# Stepwise replacements in a minibinder against a phage head morphogenesis protein

The starting design was a four-helix, 94-residue minibinder set against a phage head morphogenesis domain-containing protein from Comamonas.

Target sequence: MFGLKKFFTKLVSTDEQASAEELPNQMPTVKVDKSRLTPAVKAQLKKDIASFAEIGKKNEAKVLATALEALNRGRDMAHLSSGLMTIDGMPKNCAHRITRLLVNRADVIMTVEHRLTLGMSEAKWIYAKAPCMHDPTNPSKADIKRDAAHSALDGKTFDIAKGMVVDGVATWPGFDEGCKCVSRTILPD

Starting design: DEEEEDEELIFYIGYAYEQAKENLEEFEEFVEGLRKFVEKEEADSPYSKDFYKLLDTLELYIRAMKKKDPELMEETFDELIAQLKIILFDLQNQ

Helices 1 and 2 met the target's hydrophobic F7, F8, L11 and L23. Helix 3 formed salt bridges with target R100, D107, R115 and R184, while helix 4 ran past target M27, R75, M77 and H96. All structures and binding outcomes here came from computation, not measurement. Each design was compared with the parent sequence, the best found up to that point.

## Design 1: L9→I + I86→V

The change was L9→I + I86→V, and the predicted hold on the target tightened. Binder I9 met target F8 as leucine had. The smaller V86 stayed against target M77 but let go of R100, which binder Y47 now touched. Trimming position 86 may have made room there, though neither replacement was tested alone. Both entered the parent sequence.

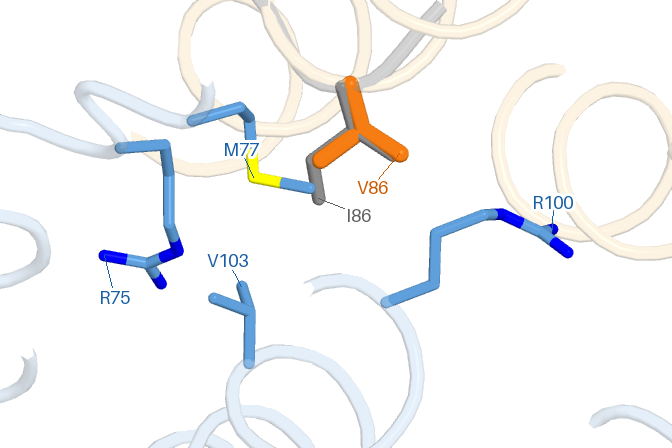
I86→V near target R75, M77, R100 and V103, with the old side chain gray, the new one orange and target residues blue. These views use one predicted model apiece and draw its polar contacts as dashes; the description keeps to bonds found in a majority of the models.

## Design 2: Q19→M + E42→P

Predicted affinity following Q19→M + E42→P turned out lower. Binder position 19 had no lasting target contact with either side chain. In a loop, binder E42 had grazed target G3 and L4, and proline lost even that. Its rigid backbone may have suited the loop poorly, but these contacts explained little. The parent sequence stayed.

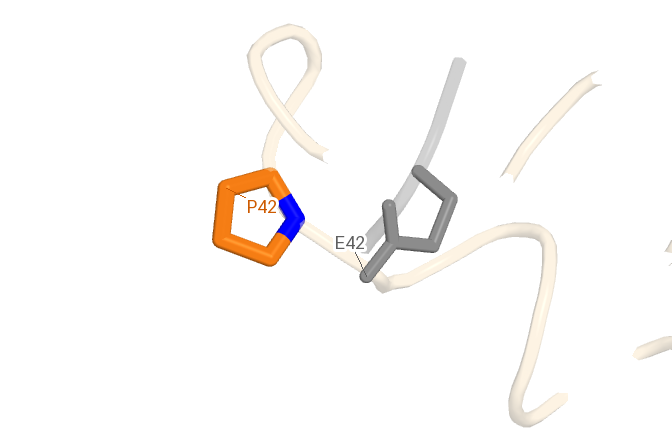
E42→P, with the old binder laid onto the new pose and no target residue near enough to draw.

## Design 3: E74→Y + E79→D

Under E74→Y + E79→D, the modelled interface became weaker. Binder position 74 traded a salt bridge with target K31 for contact with P28. Binder D79 kept the bridge to target R115, added one to R36 and hydrogen-bonded to H114. Since position 79 gained partners, the lost charge at 74 was a plausible but unproven cause. Neither replacement was kept.

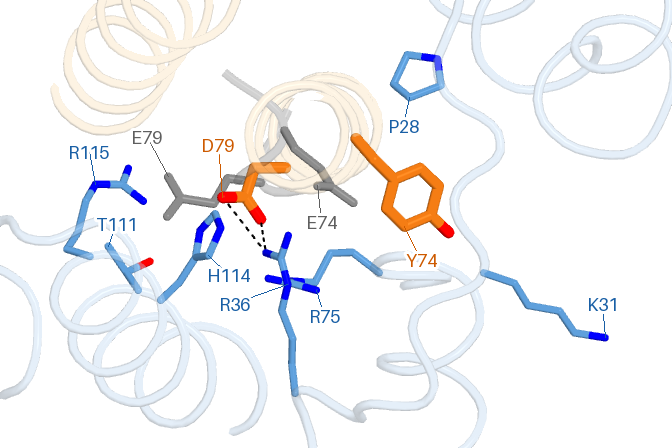
E74→Y + E79→D among target P28, K31, R36, R75, H114 and R115.

## Design 4: E2→Q + E79→Y

Given E2→Q + E79→Y, the binder was expected to bind worse. Binder Q2 only brushed target M1, where glutamate had paired with K5. Binder Y79 lay against target H114 and hydrogen-bonded to the M110 backbone, but gave up the R115 salt bridge. Removing acids that faced basic residues probably cost more than these contacts returned, and the pair was dropped.

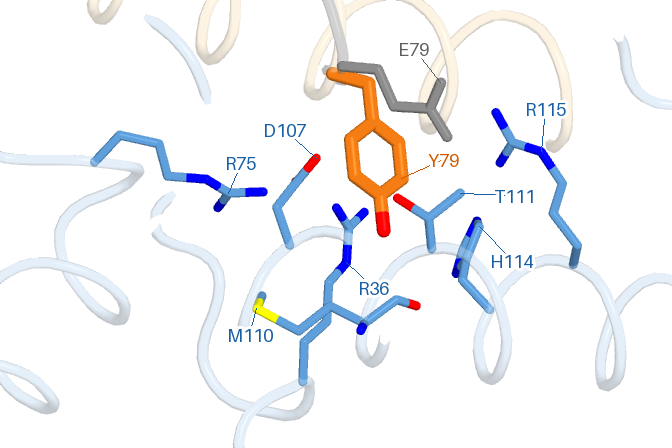
E79→Y near target M110, H114 and R115.

## Design 5: K53→W + D78→Q

With the change K53→W + D78→Q, the computed hold loosened. Binder W53 rested against target D107 but could not offer the positive charge with which lysine had paired it. Binder Q78 hydrogen-bonded to the backbone of target K31, which aspartate had only skimmed. Covering an acid with an uncharged ring may have outweighed that gain. The parent sequence stood.

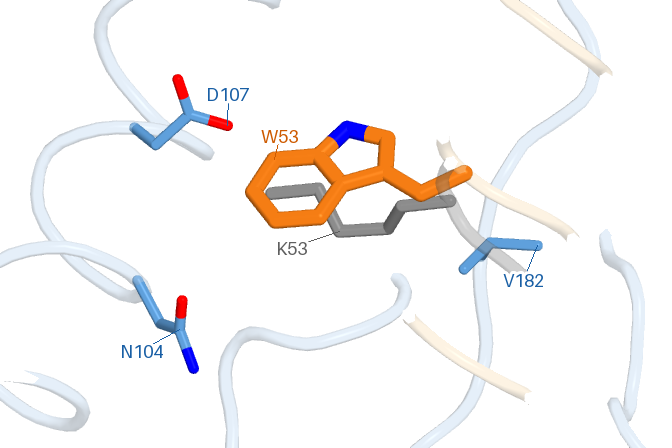
K53→W beside target N104, D107 and V182.

## Design 6: K67→E + L91→I

Predicted affinity after K67→E + L91→I was essentially unchanged. Binder E67 lost lysine's contact with target L187 and its hydrogen bond to the P188 backbone, while position 91 moved from target K5 to M1. The pose shifted, and binder D56 regained bonds to target R115 and T185, perhaps compensating. Neither replacement was adopted.

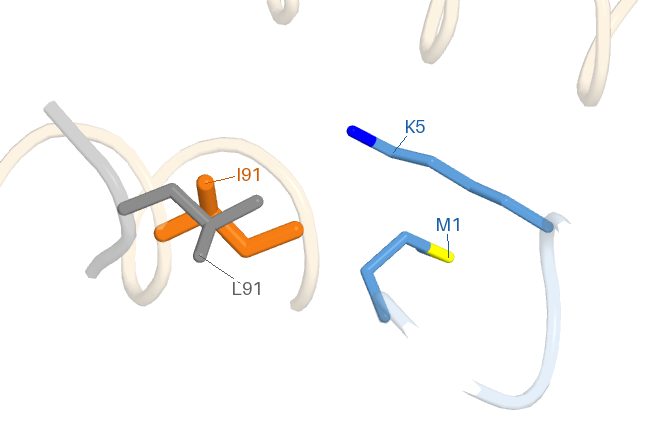
L91→I near target M1 and K5.

## Design 7: E71→S + F89→L

Under E71→S + F89→L, the interface was predicted to weaken. Binder E71 had only a glancing contact with target L118 to lose. Binder F89, however, had nestled among target M77, S81, H96 and T99, whereas leucine, in a shifted pose, merely skirted R73, R75 and D76. Losing the broad aromatic ring seemed the likelier cause. The design was set aside.

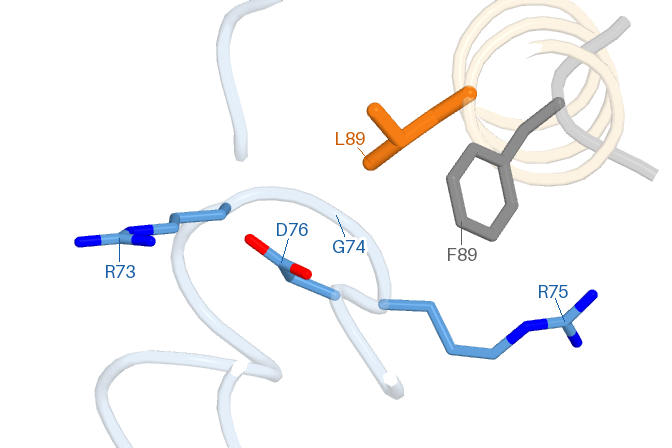
F89→L near target R73, G74, R75 and D76, with the old binder laid onto the new pose.

## Design 8: Y12→L + D50→A

Given Y12→L + D50→A, the binder was expected to bind far worse. Binder L12 preserved tyrosine's contacts with target V12 and L23, but A50 lost the salt bridge to target R100 and found no substitute. That pointed toward the missing acid, although leucine's smaller surface could also have contributed. Both were discarded.

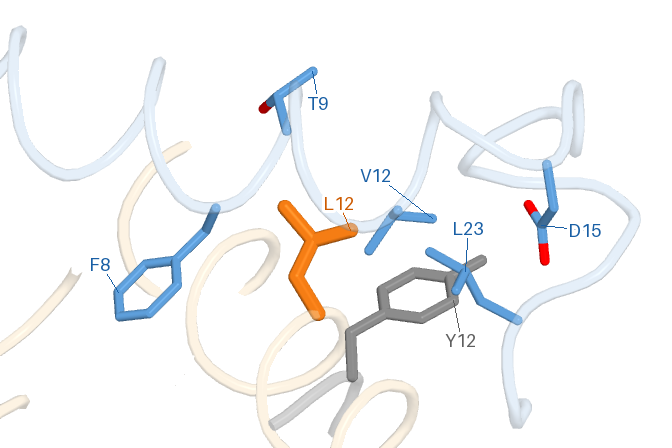
Y12→L among target F8, T9, V12, D15 and L23.

## Design 9: D6→W + L60→Q

The change D6→W + L60→Q left the predicted hold far looser. Binder D6 had formed a salt bridge with target K5, and binder L60 had leaned on target L187. The replacements removed a complementary charge and made a hydrophobic contact polar. The new complex could not be modelled reliably, so its contacts offered no explanation. The parent sequence remained.

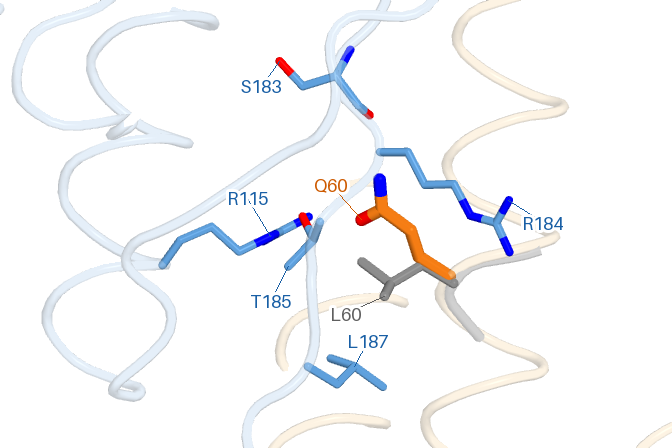
L60→Q near target R115, R184, T185 and L187, with the variant laid onto the earlier design's pose.

## Design 10: Y52→R

Computed affinity following Y52→R came out lower. Binder Y52 had sat against target A128, while arginine lay against V182 and formed no salt bridge. A flexible, charged side chain probably suited these small nonpolar residues less well than a flat ring. Tyrosine was retained.

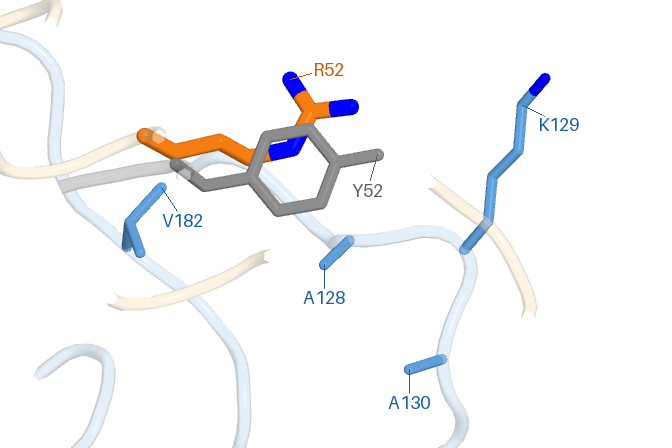
Y52→R beside target A128, K129, A130 and V182.

## Design 11: A82→E + L91→K

Under A82→E + L91→K, the modelled interface became much weaker. Binder E82 kept alanine's contact with target R75, added G74 and hydrogen-bonded to the R75 backbone, yet formed no salt bridge. Binder K91 moved from target K5 to M1, as isoleucine had without an overall penalty. Charge may therefore have been unwelcome at one or both of these formerly nonpolar positions. Neither replacement was kept.

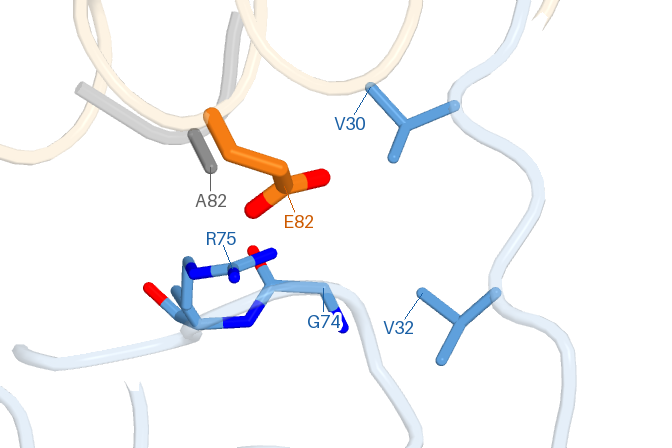
A82→E near target V30, V32, G74 and R75.

## Design 12: V38→F + K49→G

With V38→F + K49→G, the binder was predicted to bind less well. Binder F38 reached target L4, where valine had no regular partner. Binder K49 had lain along target K180 and hydrogen-bonded to N104 and the G174 backbone, but glycine only grazed A128 and V182. That loss, and glycine's tendency to destabilize helices, probably outweighed the gain. The pair was dropped.

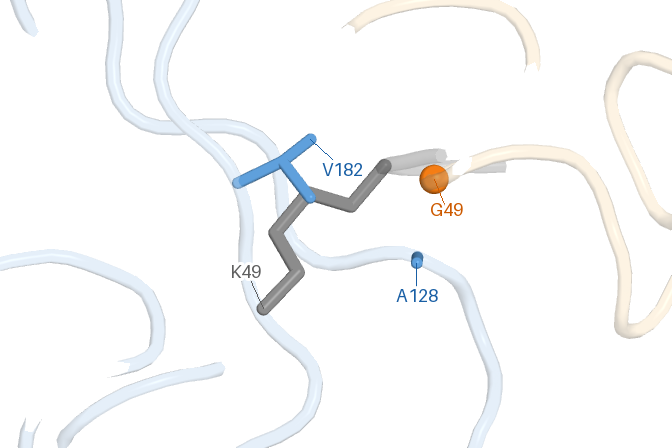
K49→G near target A128 and V182, with the old binder laid onto the new pose.

## Design 13: F11→L + K85→R

The change was F11→L + K85→R, and the predicted hold grew tighter. Binder L11 kept contact with target Q26 and M27 and exchanged L23 for P24. Binder R85 preserved the hydrogen bond to the target R73 backbone, left R75 and formed a salt bridge with D76. Arginine's longer reach and broad charged tip plausibly helped, though the credit could not be divided. Both joined the parent sequence.

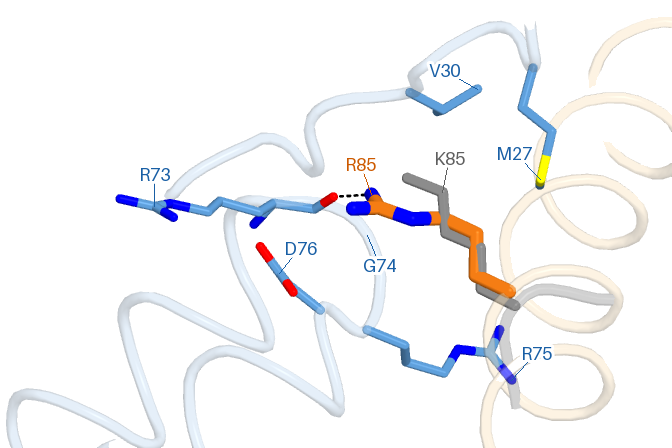
K85→R near target M27, R73, R75 and D76.

## Design 14: S45→P

Predicted affinity following S45→P turned out far lower. Binder S45 had lightly touched target M1 and K180, and proline settled against K180. Farther away, binder L11, L34 and E39 lost contact with target P24, F8 and K129, respectively. Proline may have constrained the loop before helix 3 and disturbed the wider fit. Serine stayed.

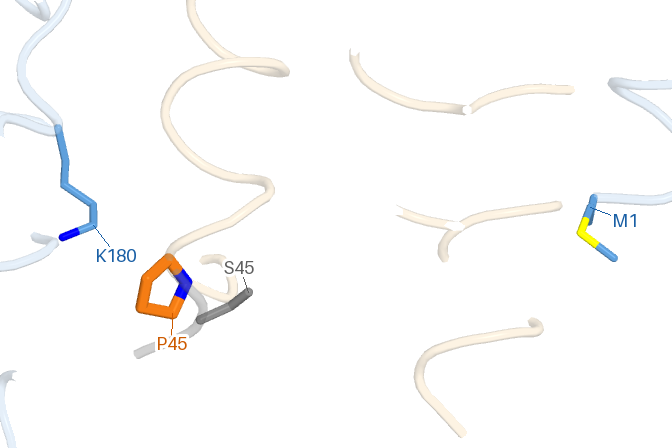
S45→P near target M1 and K180.

## Design 15: G14→M

Under G14→M, the computed interface became stronger. Binder G14 had made no persistent contact, whereas methionine reached target P24, M27 and P28. Binder L11 gave up target M27, and binder Y12 gained target F8 and D15. The flexible hydrophobic side chain apparently filled unused space and may also have steadied helix 1. It was kept.

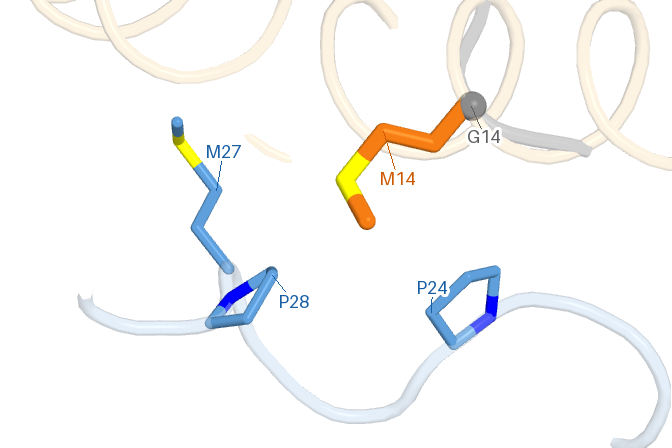
G14→M against target P24, M27 and P28.

## The resulting binder

Design 15 was the best overall, carrying L9→I + F11→L + G14→M + K85→R + I86→V. Its interface was modelled with confidence, and its predicted binding was far better than the starting design's.

Final sequence: DEEEEDEEIILYIMYAYEQAKENLEEFEEFVEGLRKFVEKEEADSPYSKDFYKLLDTLELYIRAMKKKDPELMEETFDELIAQLRVILFDLQNQ

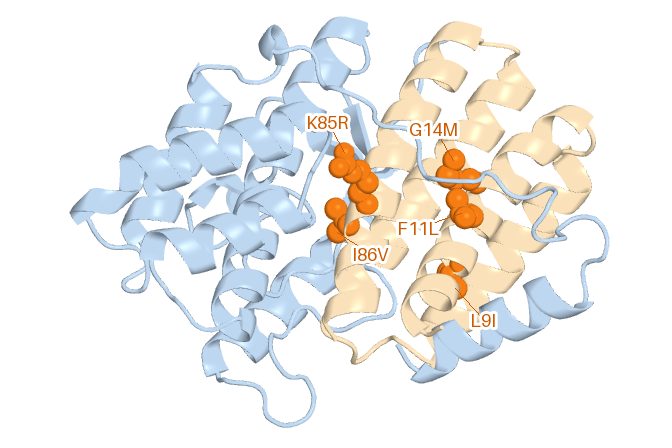
The whole final complex, with the target pale blue, the binder pale orange and side chains that differ from the start as orange spheres.

## What the predictions favored

The predictions favored hydrophobic coverage of the target's N-terminal region. Binder I9, Y12, I13, F30, L34 and F37 covered the patch around target F7 and F8, while L11 and M14 met the P24–P28 loop. Methionine at 14 was the one gain shown in isolation. Elsewhere, the models preferred tyrosine at binder 52 beside target A128 and, less certainly, an aromatic ring at 89 near target M77 and H96 and leucine at 60 against target L187.

The favored polar contacts paired binder D6 with target K5, D50 with R100, K53 with D107 and R85 with D76, while binder K49 hydrogen-bonded to target N104 and nearby backbone. The evidence for these came from paired replacements, so their individual worth remained uncertain.

The predictions argued most clearly against proline at binder 45 and arginine at 52. More tentatively, they discouraged removing paired charges, shrinking F89 or K49, and placing charges at 82 and 91 together.